# Design review: a minibinder for an ArsR/SmtB family transcription factor

The target is an ArsR/SmtB family transcription factor from Eubacteriales.

Target sequence: MRLEPCGFIICKKERKGAGHYFGRALSINHQMNHQKEHHCPCDPKFVPAMADFFRVLGDPTRIRLIAILHEQETCVTELAERLRMTQSAVSHQLNILKAHKIVAQRRVGRQIFYSLPEQNIWPIIETGLSHLAEK

Starting binder: MSPLDIIKEMEKFVKKNKGKISAKEFKKYVRKLAKKSKDVDLILALWSAYYLYKKIYNNKKLSKKKRKKYYKIIKKKLKEAKKELKK

The two are predicted to dock like this:
């Protein structure tokens, strides 16, 4: 059994399925450095990355920020005013969202504007709103 | 436009147009009102009403009873939003 990346995949190609991928990969990845990017659902980082993504969305302030930005691109000053927060507090939340690529940033002169990317997570918010509205 | 005025306009729109316009046209009106709103909870309430309307529109084979139920829920959500705005 090879411990090289995807060594279990090679064993799977021999039709044994002997490489229980997640079991072996979890043993190797106990030293994970909080990397969140992966491309395959069988990747041992996939479920933790999904959990982290939903953890980021599971904040009332961040949901409200996303709702405002869904309507239009908005600067930090206006976001702070609408949420009745300091600009520093709003910027902190926006940095979290930006780090997870949920929002996009654009500088215009001395102002910084935020928006939802063209392909964005609003369908997830829509599903939540639809579910809660049916109650 | 005040938050209360916005919700009243949405209530009128739902009452007048339930079942008579496309989900796309309903969405355009919701977006128009949402852009005028500075209250984020009102924005979410408006979108919630749209998503319920979209469900009714997308499933035109729903029973008459279920259609009435969904429209009743839309009205209820708007009344709840209006009550919160008056606080």
């Amino acid at each position: 059994m090879r411990l090289e990346p995807c060594g279990f995949i090679i064993c799977k190609k021999e039709r044994k399925g002997a490489g229980h991928y997640f079991g072996r990969a979890l043993s190797i990845n106990h030293q994970m450095n909080h990397q969140k990017e992966h491309h395959c659902p069988c990747d041992p980082k996939f479920v933790p990355a999904m959990a982290d993504f939903f953890r980021v969305l599971g904040d009332p302030t961040r949901i409200r920020l996303i709702a405002i930005l869904h309507e239009q691109e908005t600067c930090v000053t206006e976001l702070a005013e609408r949420l009745r927060m300091t600009q520093s507090a709003v910027s902190h939340q926006l940095n979290i969202l930006k780090a997870h690529k949920i929002v996009a940033q654009r500088r215009v002169g001395r102002q910084i504007f935020y928006s939802l990317p063209e392909q964005n997570i609003w369908p997830i918010i829509e599903t939540g709103l639809s579910h809660l509205a049916e109650k | 436009m005040s938050p209360l005025d916005i919700i009243k306009e949405m209530e009128k729109f739902v009452k007048k147009n339930k079942g008579k316009i496309s989900a796309k046209e309903f969405k355009k009106y919701v977006r128009k009102l949402a852009k005028k709103s500075k209250d984020v909870d009102l924005i979410l309430a408006l979108w919630s009403a749209y998503y319920l309307y979209k469900k009714i529109y997308n499933n035109k084979k729903l029973s008459k009873k279920k259609r009435k139920k969904y429209y009743k829920i839309i009205k209820k959500k708007l009344k709840e939003a209006k009550k919160e705005l008056k606080k």

All structures and binding effects described here are computed predictions, not measurements.

## 1. Positions 35, 47 and 48

Versus the baseline, here the starting binder, a mutant with K to R at position 35, W to Y at 47 and S to A at 48 is predicted to bind about equally well. The start has no reliable pose. In the mutant, Y47 lies against target H70, E71 and W122 and hydrogen-bonds to E71, while R35 grazes target E71 and A48 grazes target L129 and A133. These contacts bring no clear gain, so the baseline stays.

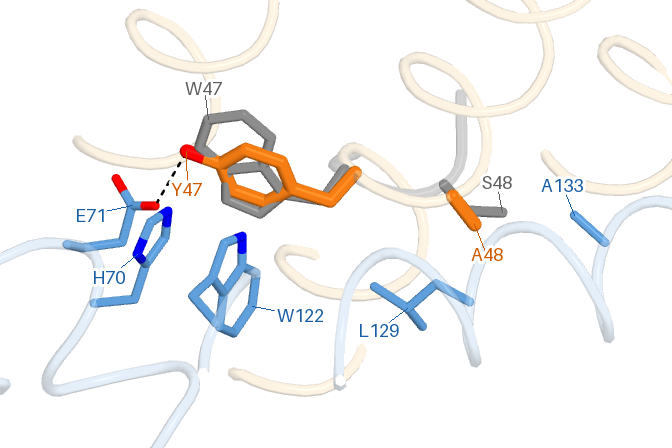
W to Y at 47 and S to A at 48 near target H70, E71, W122, L129 and A133, with old side chains gray, new ones orange and target residues blue. Only one of the repeated predictions is pictured each time, with dashes for its possible hydrogen bonds; some don't hold up in repeat predictions, and the text doesn't count them.

## 2. Positions 51 and 77

Relative to the baseline, the mutant with Y to H at position 51 and K to R at 77 is expected to bind worse. The edits shrink an aromatic ring in helix 3 and keep a positive charge in helix 4. Neither design docks convincingly, so contacts offer no explanation. Both edits are dropped.

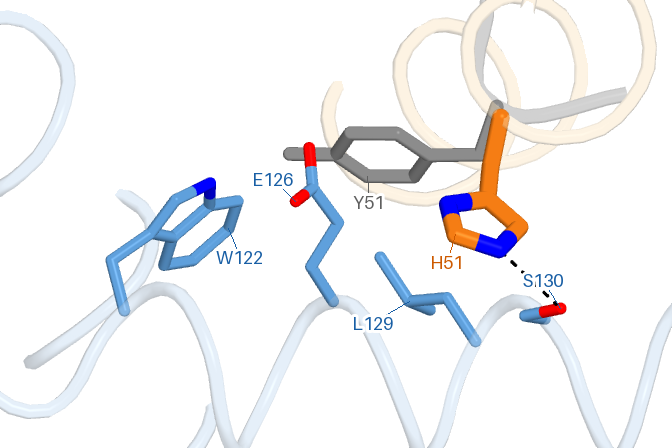
Y to H at 51, with target W122, E126, L129 and S130.

## 3. Positions 35, 38 and 47

The predicted outcome of K to R at positions 35 and 38 with W to E at 47 is a loss in target engagement. No dependable pose emerges. Trading a large ring for a carboxylate may remove useful nonpolar surface from helix 3, but this mutant alone cannot show that. The baseline stays.

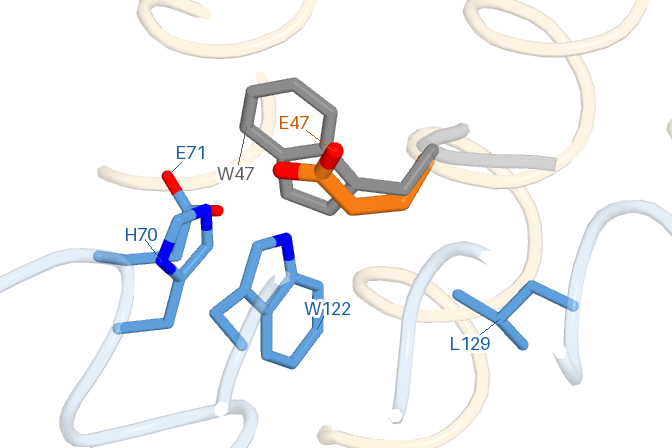
W to E at 47, with target H70, E71, W122 and L129.

## 4. Positions 40 and 41

Versus the baseline, V to F at position 40 with D to W at 41 is predicted to bind worse. Two bulky rings enter the start of helix 3, and a negative charge leaves. Crowding is possible, though the pose is too uncertain to tell. Neither edit is kept.

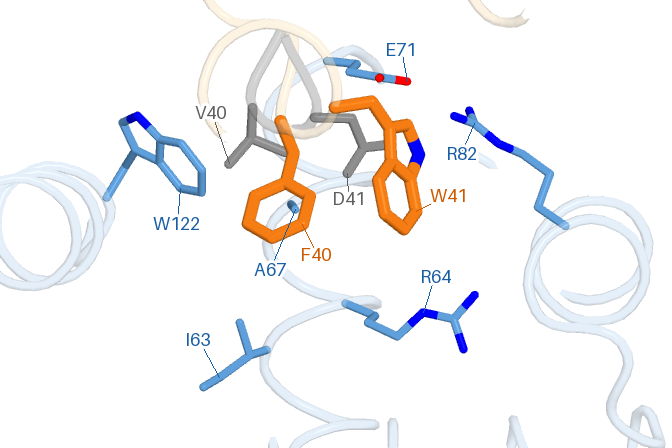
V to F at 40 and D to W at 41, with the old binder overlaid on the new pose, near target I63, R64, A67, E71, R82 and W122.

## 5. Positions 51 and 55

Relative to the baseline, the mutant with Y to F at position 51 and K to R at 55 is expected to bind worse. Both helix 3 edits are conservative, removing a hydroxyl and retaining a charge. Without a trustworthy pose the loss is unexplained, and the baseline stays.

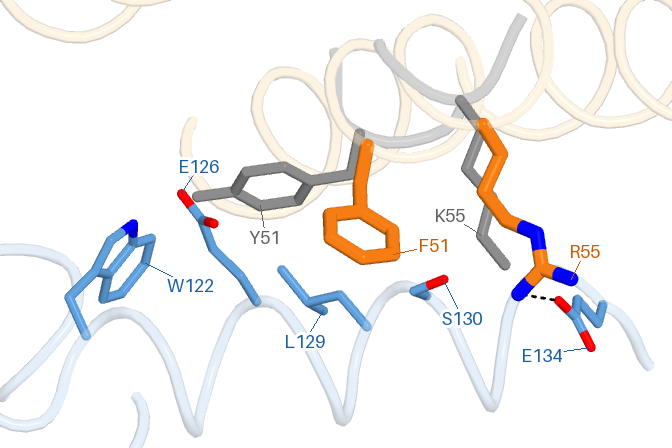
Y to F at 51 and K to R at 55, with target W122, E126, L129, S130 and E134.

## 6. Positions 35 and 38

The predicted outcome of K to R at both positions 35 and 38 is improved engagement. The binder now has a defined pose. R35, in helix 2, only brushes target E71. R38, in the following loop, forms a salt bridge with target E78 and rests against target R82, making a backbone hydrogen bond there despite their like charges. Arginine's broad, flat end may suit this mixed-charge patch.

This pair becomes the baseline. Mutant 3 differs only by E47, which isolates that edit as harmful in the predictions.

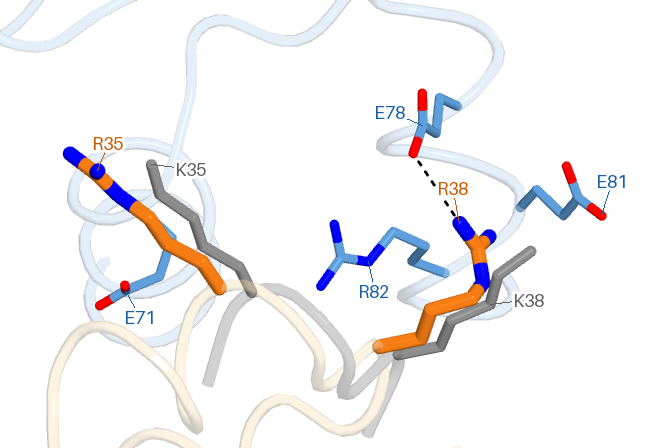
K to R at 35 and 38, with target E71, E78, E81 and R82.

## 7. Positions 35 and 38

Versus the baseline, R to I at position 35 with R to L at 38 is predicted to bind far worse. The defined pose disappears, including the R38 bridge to target E78. Aliphatic side chains plausibly suit this charged surface poorly, though either edit could be responsible. Both arginines stay.

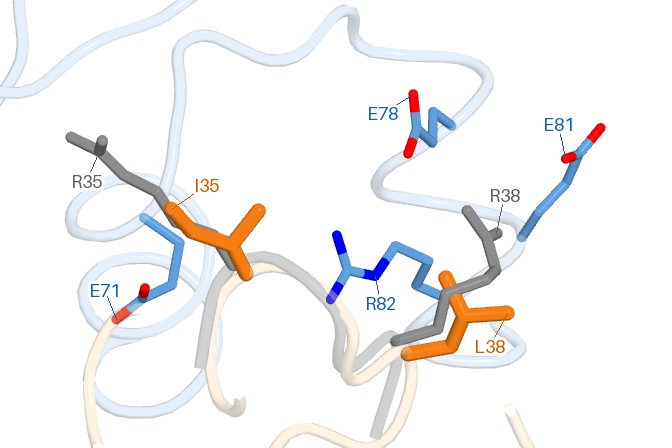
R to I at 35 and R to L at 38, with target E71, E78, E81 and R82.

## 8. Positions 54, 55 and 73

Relative to the baseline, the mutant with K to R at position 54, K to W at 55 and I to E at 73 is expected to bind far worse. Beforehand, K54 skims target E126, K55 forms a salt bridge with target E134, and I73 skims target A133 and E134. Afterwards, no credible pose remains. Removing a positive partner for target E134 while adding a negative charge nearby is a likely cause. All three edits are dropped.

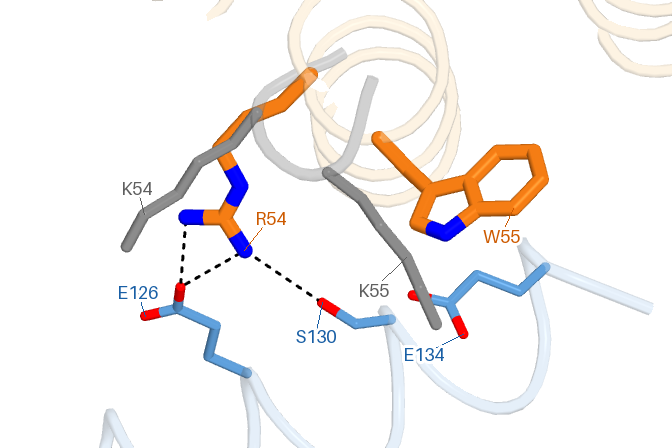
K to R at 54 and K to W at 55, with target E126, S130 and E134.

## 9. Positions 32 and 51

The predicted outcome of K to I at position 32 with Y to L at 51 is a large improvement in engagement. Position 32, in helix 2, makes no lasting target contact either way. L51 gives up the tyrosine's hydrogen bond to target W122 but still sits against target E126, L129 and S130. Leucine may fit this helical surface better than a ring, although I32 could contribute indirectly.

Binder K69 gains a hydrogen bond to the target E134 backbone, while R38 loses its backbone bond and K77 its packing against target A133. Both edits enter the baseline.

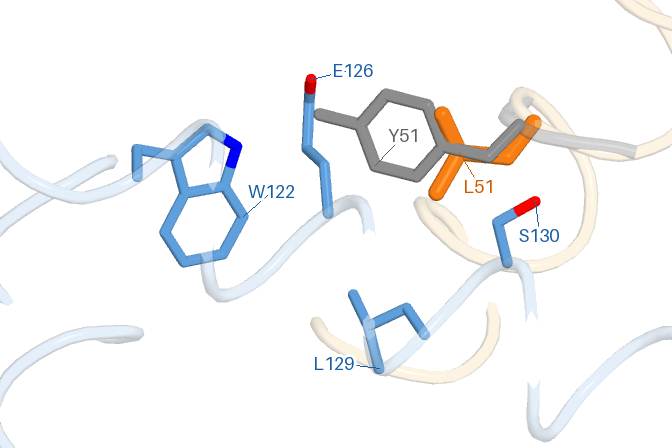
Y to L at 51, with target W122, E126, L129 and S130.

## 10. Positions 51, 52 and 77

Versus the baseline, the mutant with L to M at position 51, L to Y at 52 and K to G at 77 is predicted to bind far worse. Its placement becomes unreliable, where previously L51 met target L129 and its neighbours, L52 met target A133 and K77 just reached A133. A tyrosine may crowd the interface, and glycine may loosen helix 4, but the effects cannot be separated. The baseline stays.

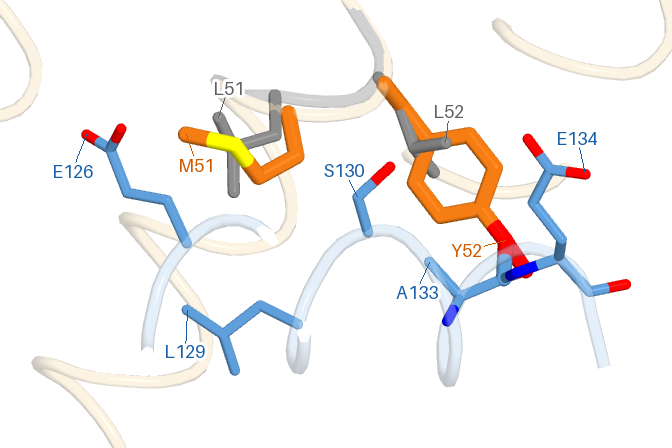
L to M at 51 and L to Y at 52, with target E126, L129, S130, A133 and E134.

## 11. Positions 45, 46 and 48

Relative to the baseline, the mutant with A to I at position 45, L to Y at 46 and S to A at 48 is expected to bind far better. Positions 45 and 46 make no consistent target contact before or after. S48 brushes target L129 and A133, A48 brushes only A133, and binder I73 now settles against target E134.

These small shifts hardly explain the gain. Helix 3 may be better supported internally, and alanine favors helices more than serine does. All three edits are carried forward.

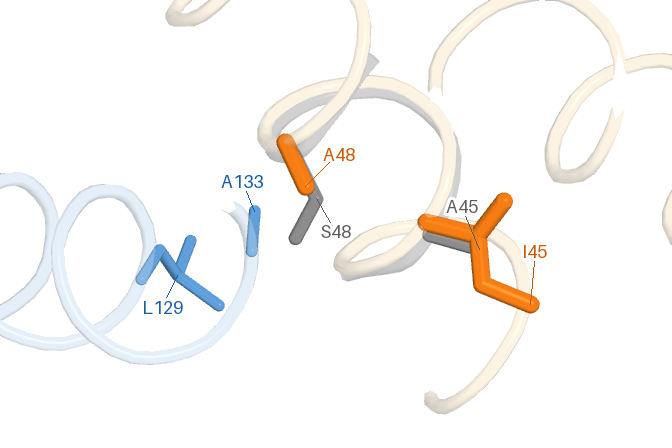
S to A at 48 and A to I at 45, with target L129 and A133.

## 12. Positions 40, 61 and 73

The predicted outcome of V to A at position 40, K to N at 61 and I to K at 73 is improved engagement. A40 keeps valine's contacts with target R64 and I68, and loop position 61 remains without a stable contact. K73 still lies against target E134 and adds a hydrogen bond to the target K135 backbone.

Binder I43 gains packing against target A67 and I68, perhaps because the smaller A40 allows a closer approach. R38 recovers its backbone bond, and K69 loses its own. The three edits join the baseline, with none individually credited.

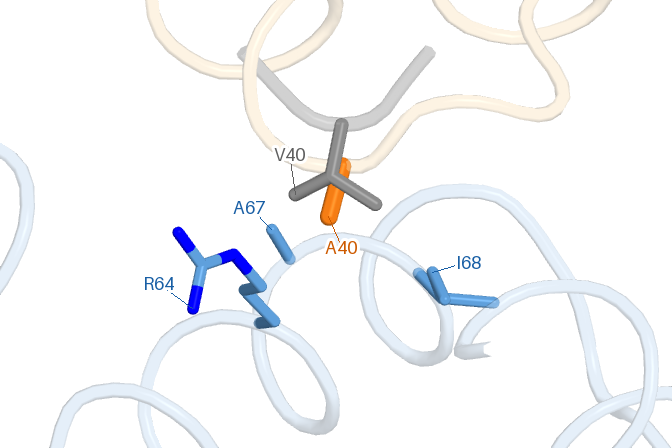
V to A at 40, with target R64, A67 and I68.

## 13. Positions 47 and 52

Versus the baseline, W to H at position 47 with L to N at 52 is predicted to bind far worse. W47 covers target H70, E71 and W122. H47 retains the hydrogen bond to E71 but packs only against W122. L52 covers target A133 and E134, whereas N52 scarcely reaches A133.

Lost packing seems to outweigh a new salt bridge from binder R31 to target E71 and new K73 contacts with target A133. The baseline stays.

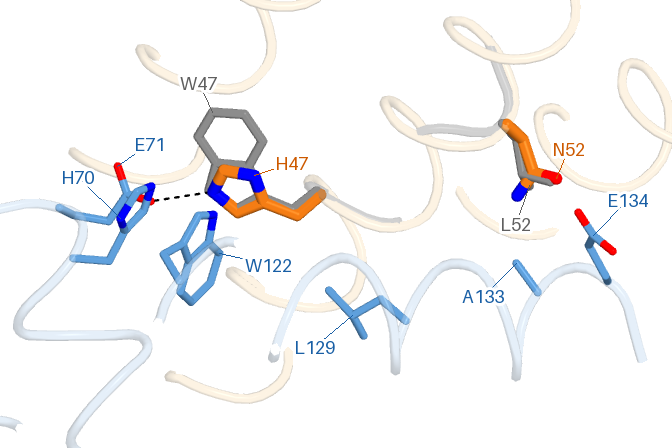
W to H at 47 and L to N at 52, with target H70, E71, W122, L129, A133 and E134.

## 14. Positions 38, 41 and 73

Relative to the baseline, the mutant with R to Y at position 38, D to G at 41 and K to N at 73 is expected to bind about the same. Y38 loses the salt bridge to target E78 but preserves the packing and backbone bond with target R82. G41 loses the bridge to target R64. N73 bonds to the target A133 backbone instead of K135, which binder K69 now touches.

Both bridges thus appear dispensable in this setting, and a flat side chain against target R82 may matter more than charge. The edits are not kept.

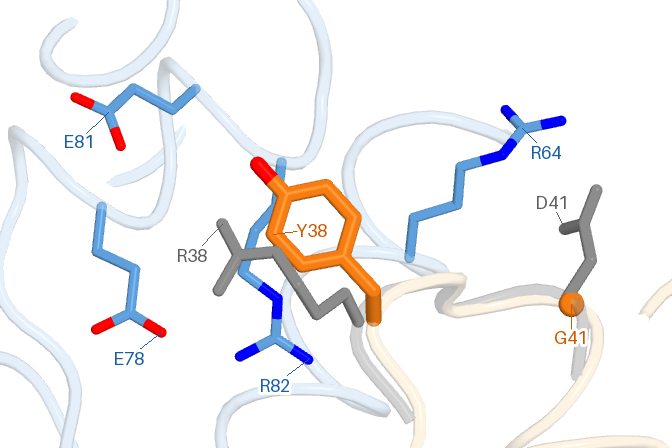
R to Y at 38 and D to G at 41, with target R64, E78, E81 and R82.

## 15. Positions 34, 38 and 47

The predicted outcome of A to H at position 34, R to K at 38 and W to Y at 47 is a large loss in engagement. H34, in helix 2, keeps alanine's contact with target E71 and adds backbone bonds to target A67 and I68. K38 bridges to target E81 instead of E78 and loses the backbone bond to target R82. Y47 leaves target E71 and hydrogen-bonds to target H70, W122 and E126. Binder R31 gains a bridge to target E71 as I43 loses contact with it.

The added polar bonds may not repay the rearranged packing. Y47 also appears in the neutral mutant 1, so it cannot simply be blamed. The baseline stays.

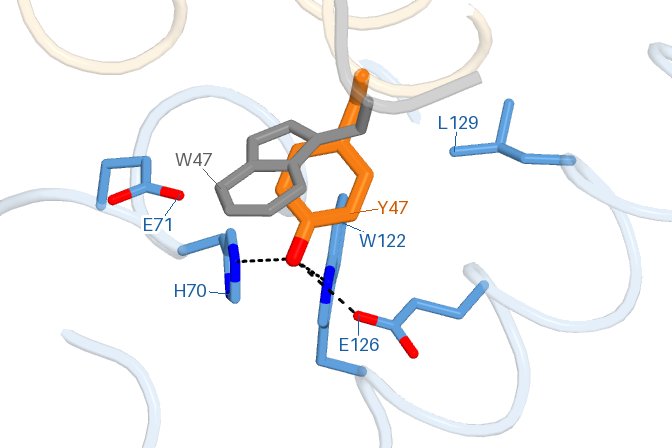
W to Y at 47, with target H70, E71, W122, E126 and L129.

## 16. Positions 31 and 44

Versus the baseline, R to K at position 31 with L to V at 44 is predicted to bind about equally well. Either residue at 31, in helix 2, only skims target E71. L44 contacts target A67, while V44 contacts target L129, apparently trading one nonpolar partner for another. Binder Y70 gains a hydrogen bond to target E134. The baseline is retained.

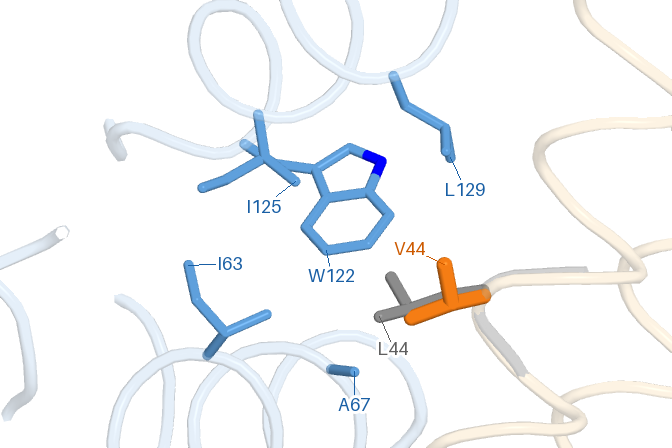
L to V at 44, with target I63, A67, W122, I125 and L129.

## 17. Positions 40, 52 and 55

Relative to the baseline, the mutant with A to M at position 40, L to I at 52 and K to E at 55 is expected to bind far worse. It has no dependable pose. Methionine may crowd target R64 and I68, isoleucine may fit less well against target A133, and E55 puts a like charge where lysine paired with target E134. None is tested alone, and all are dropped.

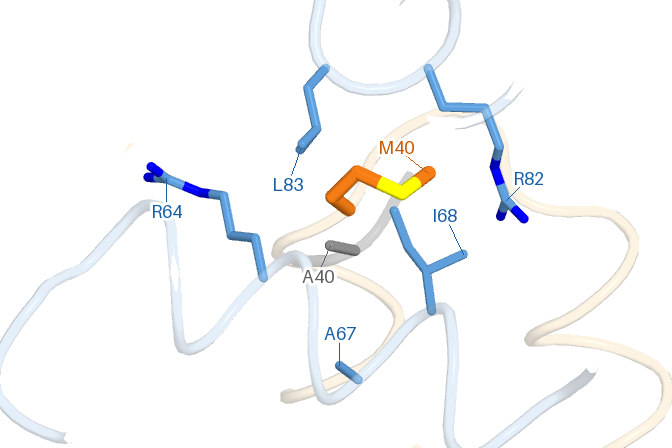
A to M at 40, with target R64, A67, I68, R82 and L83.

## What the predictions favor for this target

Mutant 12 is the best design overall, with a confidently modelled interface and far better predicted binding than the start.

Final binder: MSPLDIIKEMEKFVKKNKGKISAKEFKKYVRILARKSRDADLILIYWAAYLLYKKIYNNKNLSKKKRKKYYKKIKKKLKEAKKELKK

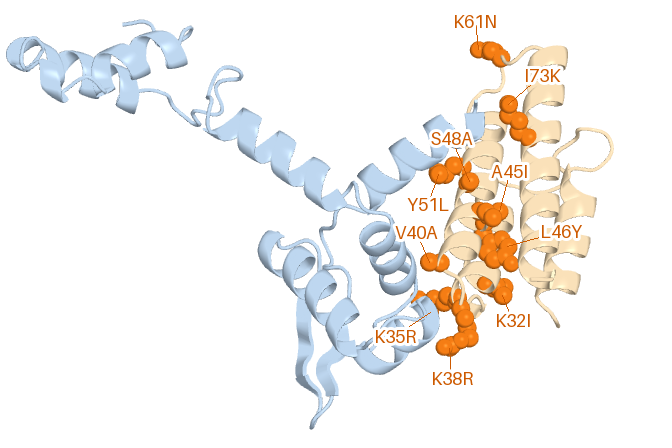
The final complex, with the target pale blue, the binder pale orange and side chains that differ from the start as orange spheres.

The predictions favor an interface carried by binder helix 3. It pairs a small A40 and aliphatic I43 with the target surface around A67 and I68, and accepts leucine or valine at 44. A broad W47 spans target H70, E71 and W122. A small A48 and leucines at 51 and 52 follow the target helix from E126 to E134.

At one end, the models favor R35 by the target E71 backbone and arginine, or possibly tyrosine, at 38 against target R82. At the other, they favor a positive K55 beside target E134 and a hydrogen-bond donor at 73. I32, I45 and Y46 arrive with large predicted gains despite making no steady contact, so they are worth retaining.

The clearest edit to avoid is glutamate at 47. With less certainty, since these edits come in groups, the predictions disfavor bulk at 40, aliphatic replacements at 35 and 38, departures from leucine at 51 and 52, and negative charge near target E134. Extra polar bonds do not appear to make up for lost packing.